Designing an antibody Fv against a Bacteroidota lipoprotein

The target is a lipoprotein from Bacteroidota, or possibly one domain of it.

Target sequence: MNNINKTIMFFLSFVLFSCNENLSLNEKDVIKYDYLKPFLISNKTDFEGKHNIDTEDFEFSYEVVNTKRVLNEIDEKAKRESWHKRNLNTNTISYSKEIEIFKSELSLVVVNIKILENDNRIYFEIK

Starting Fv: VH: QVQLKESGPGLVAPSQSLSITCTVSGLSILFVSFNWVRQPPGKGLEWLGMIVRVGITVYNSTLKSRLSISKDNSKSQIFLKMNSLQTIDDARYYCVRLIMSPPKYSYWGQGTLVTVSA VL: QAVVTQESALTTSPGETVTLTCRSSTGAVTDGNKANWVQEKPDHLFTGLIGATSNRFPGVPARFSGSLIGDKAALTITGAQTEDEAIYFCALRINKLVVFGGGTKLTVL

A model of the two together, with the target as the first chain:
């Protein structure tokens, strides 16, 4: 019950957009983005992802054994890669970084991490 | 300034394959999605398929078996391959950033004419 | 195999209001179909007008509006102008696919 409800809550932004505009993502689709490496830790299970075709945003989530330990690992890796951290609220952490996209042109990428109480699943929104 | 420029073979023999390259400038193809659309002479538009920013493809259901869309982020290029061409495939082929939801802009390439002749 | 149907041709006059429609073979058109309206002028000049049913793209004149009317998407030109003579395509997102209508040739006399 809790896992089903939490998964439904996470993907409400995709469910509210109808099936016409959503694509499922596999980890292979996300790992192509080298700058997301800090957020794709090795000891994870049950990767789920969705892409909104119309907004061009995507989201993913995965399960871990120890949420606190993994969040610290993510933070250490993100700092090494020069991501800026902001705590948006008690359950949401935001990382931002300017990424070179084309011949000295930079684009801002934002990764929002959401954690739910009593959940071993970490949720990521990529903007 | 965004520019989409298609480069294709012009003339293709029946039963052969079509390859078209779309070269993109002014936008990073790592961050946006692209579509292929064709217009047969004197006729309307037909959507062929798309490649979303993460590289997943979606194809027109009736053409899926003959289509392949791919991209090379490092070259800023998007590719269309279509197999087993026949004269019904005569058209101007467009690379399009097709936006279904404002306020982002749609951008159309100039199109490249493809003629299938014996 | 979804089919999107538009009027083949419509005629109007400067200053008149004209409405173009867009019907889907799969059922009533809804906001989930993200109805999109594109104008084609010679030679192969394509301009997006409306997306997400009713939202104008930046720079599009206010005389263009989009809506749902009954089962259909609709493009309304309030106070048509001579430069509005063009072919108008609608496009719908249906099961992740994009399906174009056959296009409506609008003549402004």
């Amino acid at each position: 019950m809790n896992n089903i409800n939490k998964t439904i809550m996470f993907f409400l932004s995709f469910v509210l957009f109808s099936c016409n505009e959503n694509l499922s993502l596999n980890e292979k689709d996300v790992i192509k983005y080298d700058y997301l490496k800090p957020f794709l830790i090795s000891n994870k299970t049950d990767f789920e992802g969705k892409h909104n075709i119309d907004t061009e945003d995507f989201e993913f989530s995965y399960e871990v054994v120890n949420t606190k330990r993994v969040l610290n690992e993510i933070d250490e890796k993100a700092k090494r890669e020069s991501w800026h951290k902001r705590n948006l609220n008690t359950n949401t952490i935001s990382y931002s970084k300017e990424i070179e996209i084309f011949k000295s042109e930079l684009s801002l990428v934002v990764v929002n991490i959401k954690i739910l109480e009593n959940d071993n699943r970490i949720y990521f929104e990529i903007k | 300034q965004v520019q989409l420029k298609e480069s294709g073979p012009g003339l293709v023999a029946p039963s052969q394959s079509l390859s078209i390259t779309c070269t993109v400038s002014g936008l990073s193809i790592l961050f946006v999605s692209f579509n292929w659309v064709r217009q047969p002479p004197g006729k309307g538009l037909e959507w062929l398929g798309m490649i979303v920013r993460v590289g997943i493809t979606v194809y027109n259901s009736t053409l899926k078996s003959r289509l392949s869309i791919s991209k090379d982020n490092s070259k800023s290029q998007i590719f269309l391959k279509m197999n087993s061409l026949q004269t019904i495939d005569d058209a101007r082929y467009y690379c399009v950033r097709l936006i279904m939801s404002p306020p982002k802009y749609s951008y159309w390439g100039q199109g490249t004419l493809v003629t299938v002749s014996a | 195999q979804a089919v999107v149907t538009q009027e083949s041709a419509l005629t109007t006059s400067p200053g008149e209001t004209v409405t173009l429609t867009c019907r889907s073979s799969t059922g009533a058109v809804t906001d989930g179909n993200k109805a999109n309206w594109v104008q084609e002028k010679p030679d192969h000049l394509f301009t997006g007008l409306i997306g997400a049913t009713s939202n104008r793209f930046p720079g599009v004149p206010a005389r263009f509006s989009g809506s749902l009317i009954g089962d259909k998407a609709a493009l309304t030109i309030t106070g048509a102008q001579t430069e509005d003579e063009a072919i108008y395509f609608c496009a719908l997102r249906i099961n992740k696919l994009v399906v174009f209508g056959g296009g409506t040739k609008l003549t402004v006399l």

The modelled site is largely made of loops and spans three stretches of the target: Cys19 to Tyr35, His51 to Phe58, and Ile99 to Lys103. Binder residues are marked HC (heavy chain) or LC (light chain), and unmarked residues belong to the target. Numbering is sequential along each chain, with no antibody scheme applied. All structures, and every verdict on binding, are computed rather than measured.

1. Problem: LC N33G removes a side chain in CDR-L1 that only grazes Asn20. Does it improve predicted binding over the starting design? Solution: No, binding is on a par, and the change is not kept. The glycine makes no lasting contact, which suggests the asparagine contributes little.

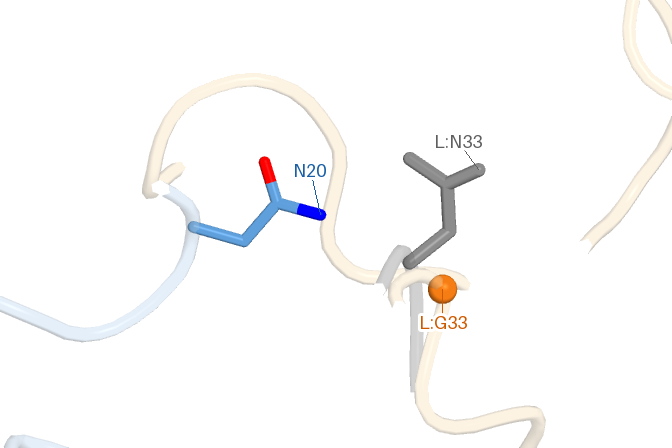
LC N33G is shown near Asn20, with the old side chain in gray, the new residue in orange and the target's residues in blue. Throughout, dashed lines are the polar contacts of just the one model drawn; the discussion ignores those that don't recur across predictions.

2. Problem: HC F31Y + S33R alters CDR-H1, where HC Phe31 rests against Tyr35, Ile101, Ser107 and Val109, and the HC Ser33 backbone hydrogen-bonds to Glu56. Would it hurt binding? Solution: Yes, it is predicted to hurt badly, and it is dropped. HC Tyr31 touches Tyr35, Ile99 and Ile101, while HC Arg33 bonds to the Ile53 backbone and forms a salt bridge with Glu56. HC Lys104 loses its own bridge to Glu56, so the arginine may be displacing an existing partner, though this mutant cannot separate the two changes.

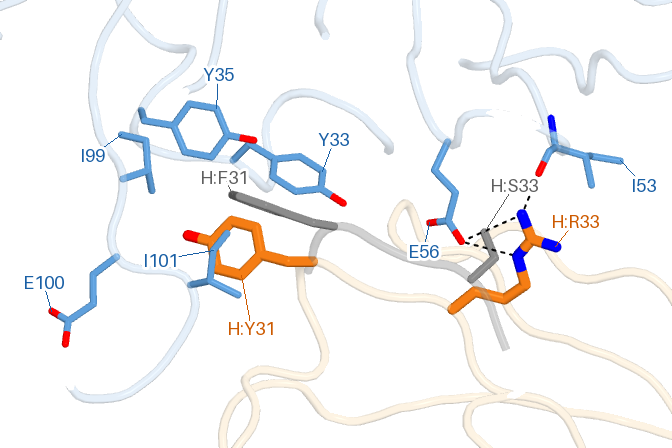
HC F31Y + S33R is shown with Tyr35, Ile53, Glu56, Ile99 and Ile101.

3. Problem: LC G32K replaces a CDR-L1 glycine whose backbone hydrogen-bonds to Asn20. Is the result a stronger or weaker binder? Solution: Neither; the prediction is comparable, and the starting design stays. The lysine only brushes Asn20. Gains elsewhere, such as HC Leu30 meeting Tyr35, may offset the lost hydrogen bonding.

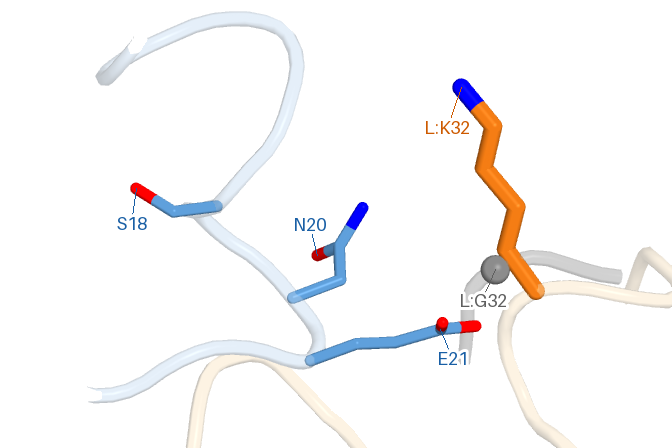
LC G32K is shown with Ser18, Asn20 and Glu21.

4. Problem: HC F31W + V52M enlarges HC Phe31, beside Tyr35 and Ile101, and HC Val52 in CDR-H2, which contacts Leu23, His51 and Ile53. Does this version bind better? Solution: No, predicted binding declines, and neither change is kept. The tryptophan trades Ser107 for Ile99, and the methionine keeps the valine's partners. Neighbouring HC Ser28, HC Val32 and HC Arg53 lose contacts, perhaps because added bulk at one or both positions nudges the loops.

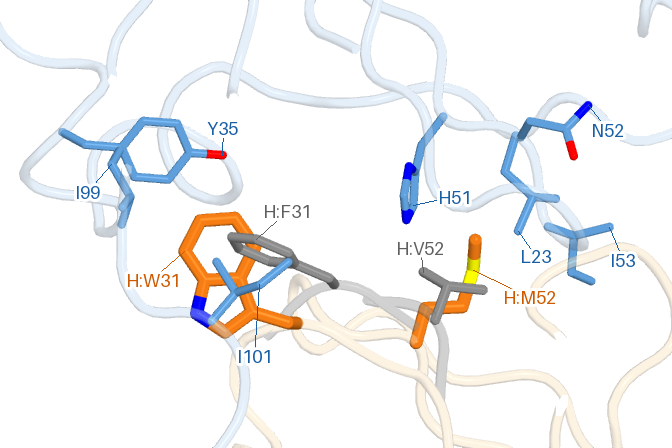
HC F31W + V52M is shown with Leu23, Tyr35, His51, Ile53, Ile99 and Ile101.

5. Problem: HC S101V + LC N33R replaces a CDR-H3 serine that skims Asp54 and the asparagine that grazes Asn20. Would it hurt how the binder sticks? Solution: No, it is expected to help, and this becomes the best design so far. HC Val101 sits against Asp54, while LC Arg33 finds no stable partner. Elsewhere, HC Gly26 gains a backbone hydrogen bond with Lys103, and HC Leu27 meets Phe102. Closer packing may explain the gain, but neither change can be credited alone.

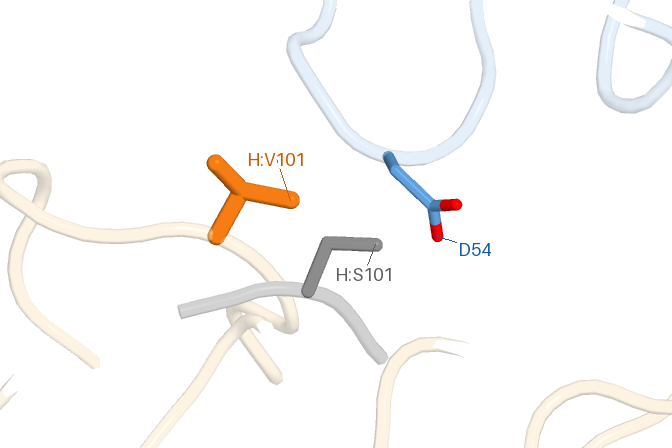
HC S101V is shown beside Asp54.

6. Problem: HC R53F replaces a CDR-H2 arginine that lies against Tyr33, His51 and Phe58 and hydrogen-bonds to the Glu56 backbone. Would you call the result stronger or weaker? Solution: Weaker, by prediction, so the arginine stays. The ring keeps those packing partners and adds Leu25, but cannot make the bond to Glu56. The pose shifts and the new contacts with Phe102 and Lys103 disappear, suggesting that the arginine helps position the binder.

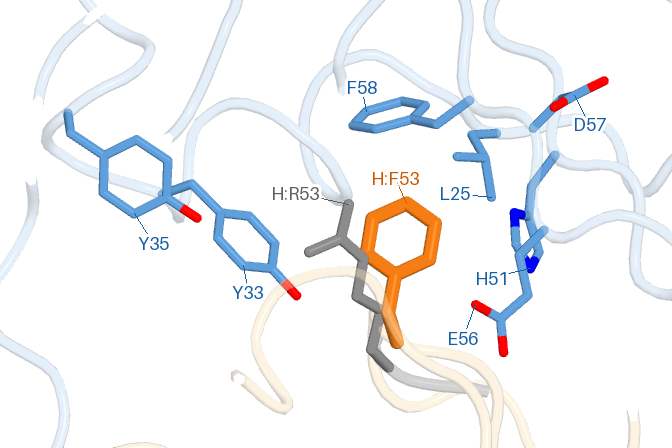
HC R53F is shown with Leu25, Tyr33, His51, Glu56 and Phe58.

7. Problem: HC V58F enlarges a CDR-H2 valine in light contact with Leu23. Does it improve on the best design so far? Solution: No, computed binding declines, and the change is set aside. The ring covers Leu23 and Ile53, but CDR-H1 again loses contacts with Phe102 and Lys103. Extra bulk at one edge may loosen the other.

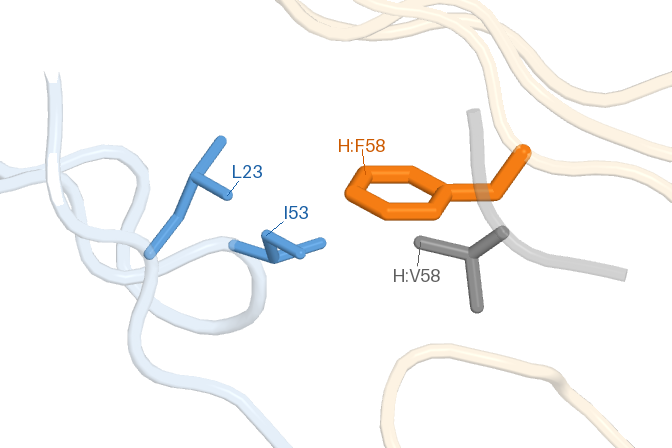
HC V58F is shown with Leu23 and Ile53.

8. Problem: HC S33R + R97K changes two partners of Glu56: the hydrogen-bonding serine and a salt-bridging arginine in CDR-H3. Would it hurt binding? Solution: Yes, the predicted loss is large, and both changes are dropped. HC Arg33 engages Ile53 and bridges to Glu56, but HC Lys97 has no lasting hold on the target. The new salt bridge apparently cannot stand in for the original arrangement, even though lysine preserves the old charge.

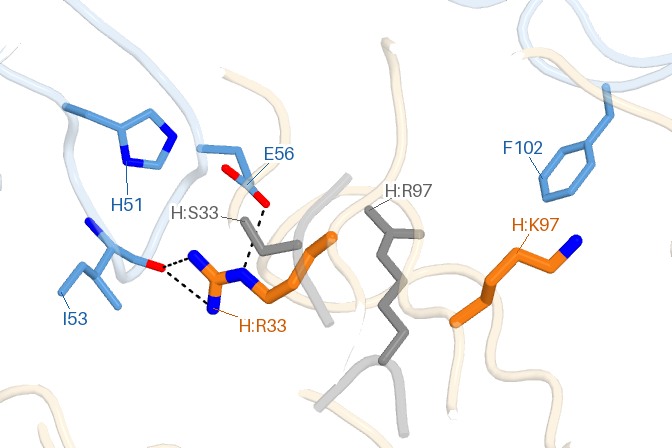
HC S33R + R97K is shown with His51, Ile53, Glu56 and Phe102.

9. Problem: HC F31Y alone adds a hydroxyl to the ring that now contacts Tyr33, Tyr35 and Ile101. Is the binder stronger or weaker? Solution: Stronger in the model, making this the best design so far. The tyrosine keeps those partners and adds Ile99, so its slightly longer reach probably suits this patch. That points to HC S33R as the likely liability in mutant 2, although the background differs.

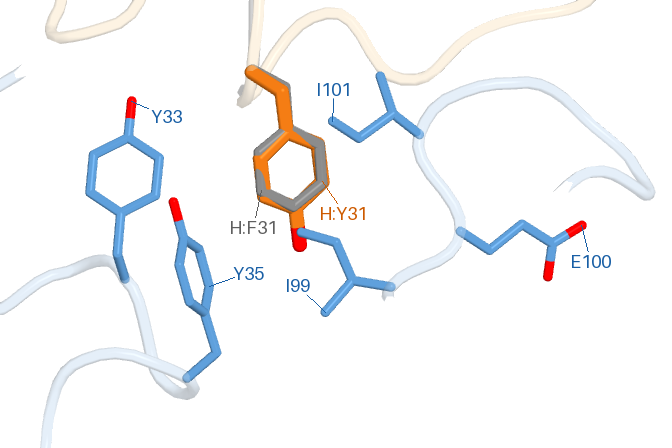
HC F31Y is shown with Tyr33, Tyr35, Ile99 and Ile101.

10. Problem: HC V52I + V101I lengthens two valines, the first against Leu23, His51 and Ile53, the second now only just reaching Asp54. Does binding improve? Solution: No, predicted binding is on a par, and both valines stay. HC Ile101 fits more closely against Asp54, while HC Ile52 loses Ile53. The effects may cancel, or both may be small.

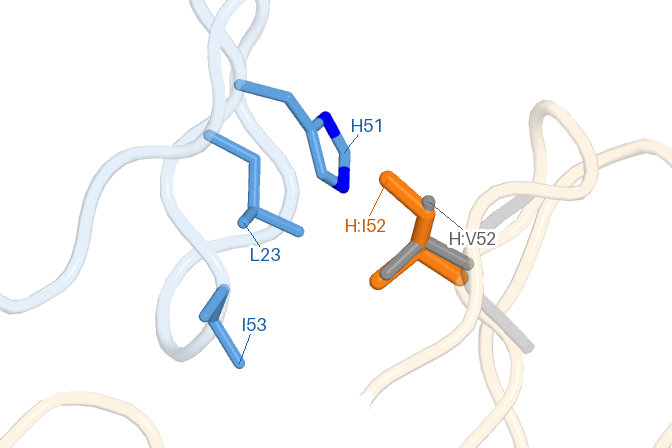
HC V52I is shown with Leu23, His51 and Ile53.

11. Problem: LC R93I + K96F alters CDR-L3, where LC Arg93 salt-bridges to Asp54 and touches Glu21 and Ile53, and LC Lys96 lies along Leu23 and Ile53. Would it hurt binding? Solution: Yes, it is predicted to hurt greatly, and it is discarded. LC Ile93 retains only Ile53, while LC Phe96 spreads over Glu21, Asn22, Leu23 and Ile53. The added packing probably cannot repay the loss of a salt bridge and of positive charge beside an acidic surface.

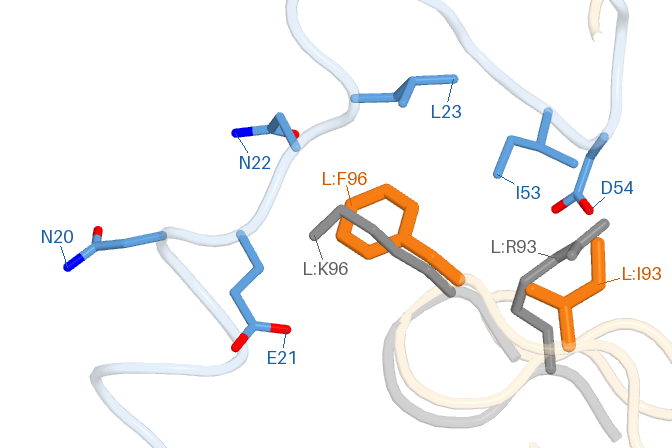
LC R93I + K96F is shown with Glu21, Asn22, Leu23, Ile53 and Asp54.

12. Problem: HC V52D puts an acid in place of the valine touching Leu23, His51 and Ile53. Is the result stronger or weaker? Solution: Weaker, as computed, so the valine remains. The aspartate contacts only His51. A charged group that favors water is probably a poor match for the hydrophobic Leu23 and Ile53.

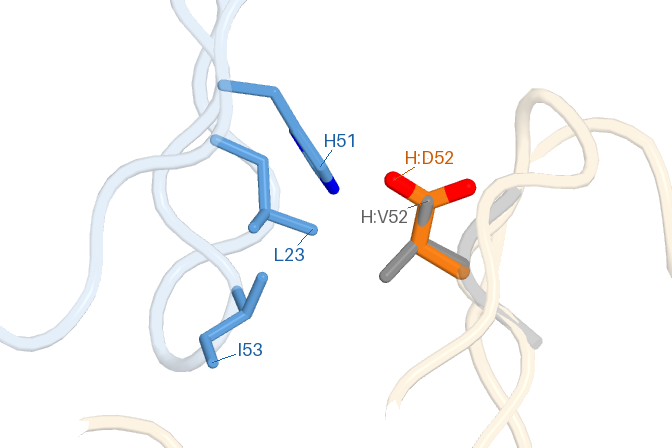
HC V52D is shown with Leu23, His51 and Ile53.

13. Problem: HC V101L extends the valine at the fringe of Asp54. Does it bind better than the best design so far? Solution: No, modelled binding is about the same, and the change is not kept. The leucine reaches both Asp54 and Thr55, but more hydrocarbon against these polar residues seems to bring little.

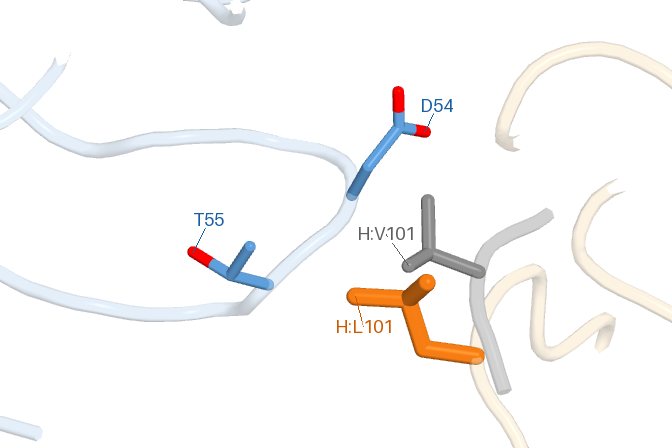
HC V101L is shown with Asp54 and Thr55.

14. Problem: HC V54F replaces a CDR-H2 valine that contacts Asp29, Tyr33 and Phe58 and bonds through its backbone to Lys32. Would it hurt binding? Solution: No, it is predicted to help, and it becomes the best design so far. The ring keeps the valine's packing partners and adds Leu25, Val30 and His51. It appears to fill a largely hydrophobic hollow, outweighing the lost bonds to Lys32 and between HC Arg53 and Glu56.

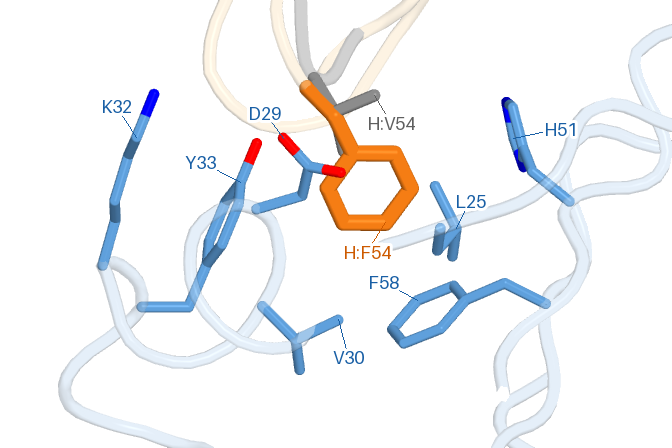
HC V54F is shown with Leu25, Asp29, Val30, Tyr33, His51 and Phe58.

15. Problem: HC F54K puts lysine in place of the ring lying among Leu25, Asp29, Val30, Tyr33, His51 and Phe58. Would you call this binder stronger or weaker? Solution: Far weaker, by prediction, so the phenylalanine stays. The mutant cannot be placed reliably on the target, leaving its contacts unknown. Losing the ring and burying a charge is a plausible cause, even with Asp29 nearby.

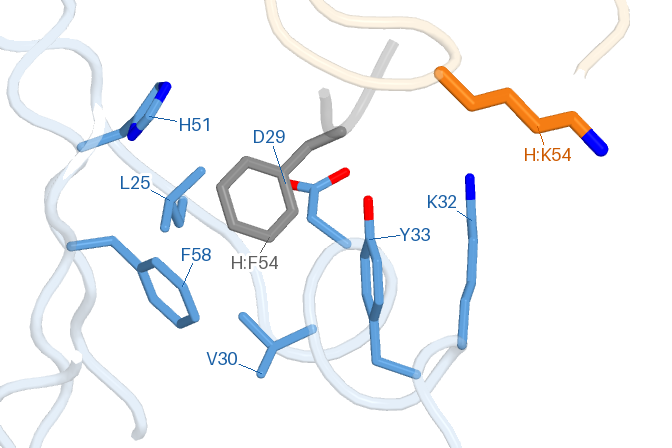
HC F54K is overlaid on the earlier design's pose, with Leu25, Asp29, Val30, Tyr33, His51 and Phe58.

The best design overall is mutant 14, which carries HC F31Y + V54F + S101V and LC N33R. It is predicted to bind far better than the starting design, and its interface is modelled with confidence.

Final Fv: VH: QVQLKESGPGLVAPSQSLSITCTVSGLSILYVSFNWVRQPPGKGLEWLGMIVRFGITVYNSTLKSRLSISKDNSKSQIFLKMNSLQTIDDARYYCVRLIMVPPKYSYWGQGTLVTVSA VL: QAVVTQESALTTSPGETVTLTCRSSTGAVTDGRKANWVQEKPDHLFTGLIGATSNRFPGVPARFSGSLIGDKAALTITGAQTEDEAIYFCALRINKLVVFGGGTKLTVL

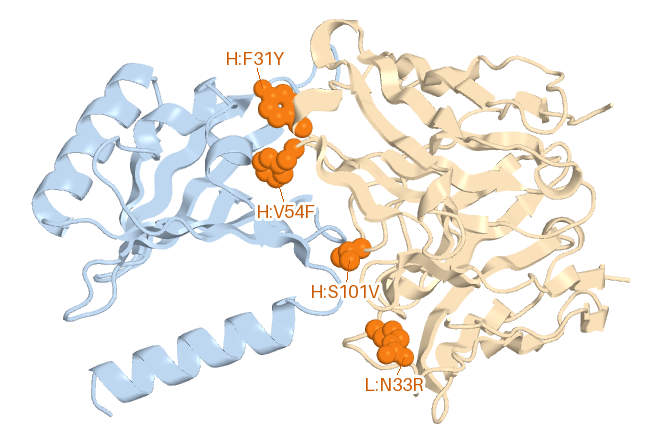
The whole final complex is shown with the target in pale blue, the binder in pale orange and the side chains that differ from the start as orange spheres.

What, then, does this target want from a binder? The predictions favor aromatic rings on two patches: tyrosine at HC 31 against Tyr35, Ile99 and Ile101, and phenylalanine at HC 54 among Leu25, Val30, Tyr33 and Phe58. Beside Leu23 and Ile53 they favor compact hydrophobic side chains, with valine sufficient at HC 52 and HC 58. At HC 101, nothing larger than valine shows an advantage.

They also favor well-placed positive charges facing the target's acids: HC Arg97 and HC Lys104 at Glu56, LC Arg93 at Asp54, and LC Lys34 at Glu21. This rests on modelled contacts and paired changes, as none of these residues is changed alone. Serine at HC 33 and arginine at HC 53 are worth keeping, as are the CDR-H1 contacts along Ile101 to Lys103.

The predictions argue against aspartate at HC 52, lysine at HC 54, arginine at HC 33, phenylalanine at HC 53 or HC 58, and making both LC 93 and LC 96 hydrophobic. New contacts at a changed position always need weighing against what the rest of the interface gives up.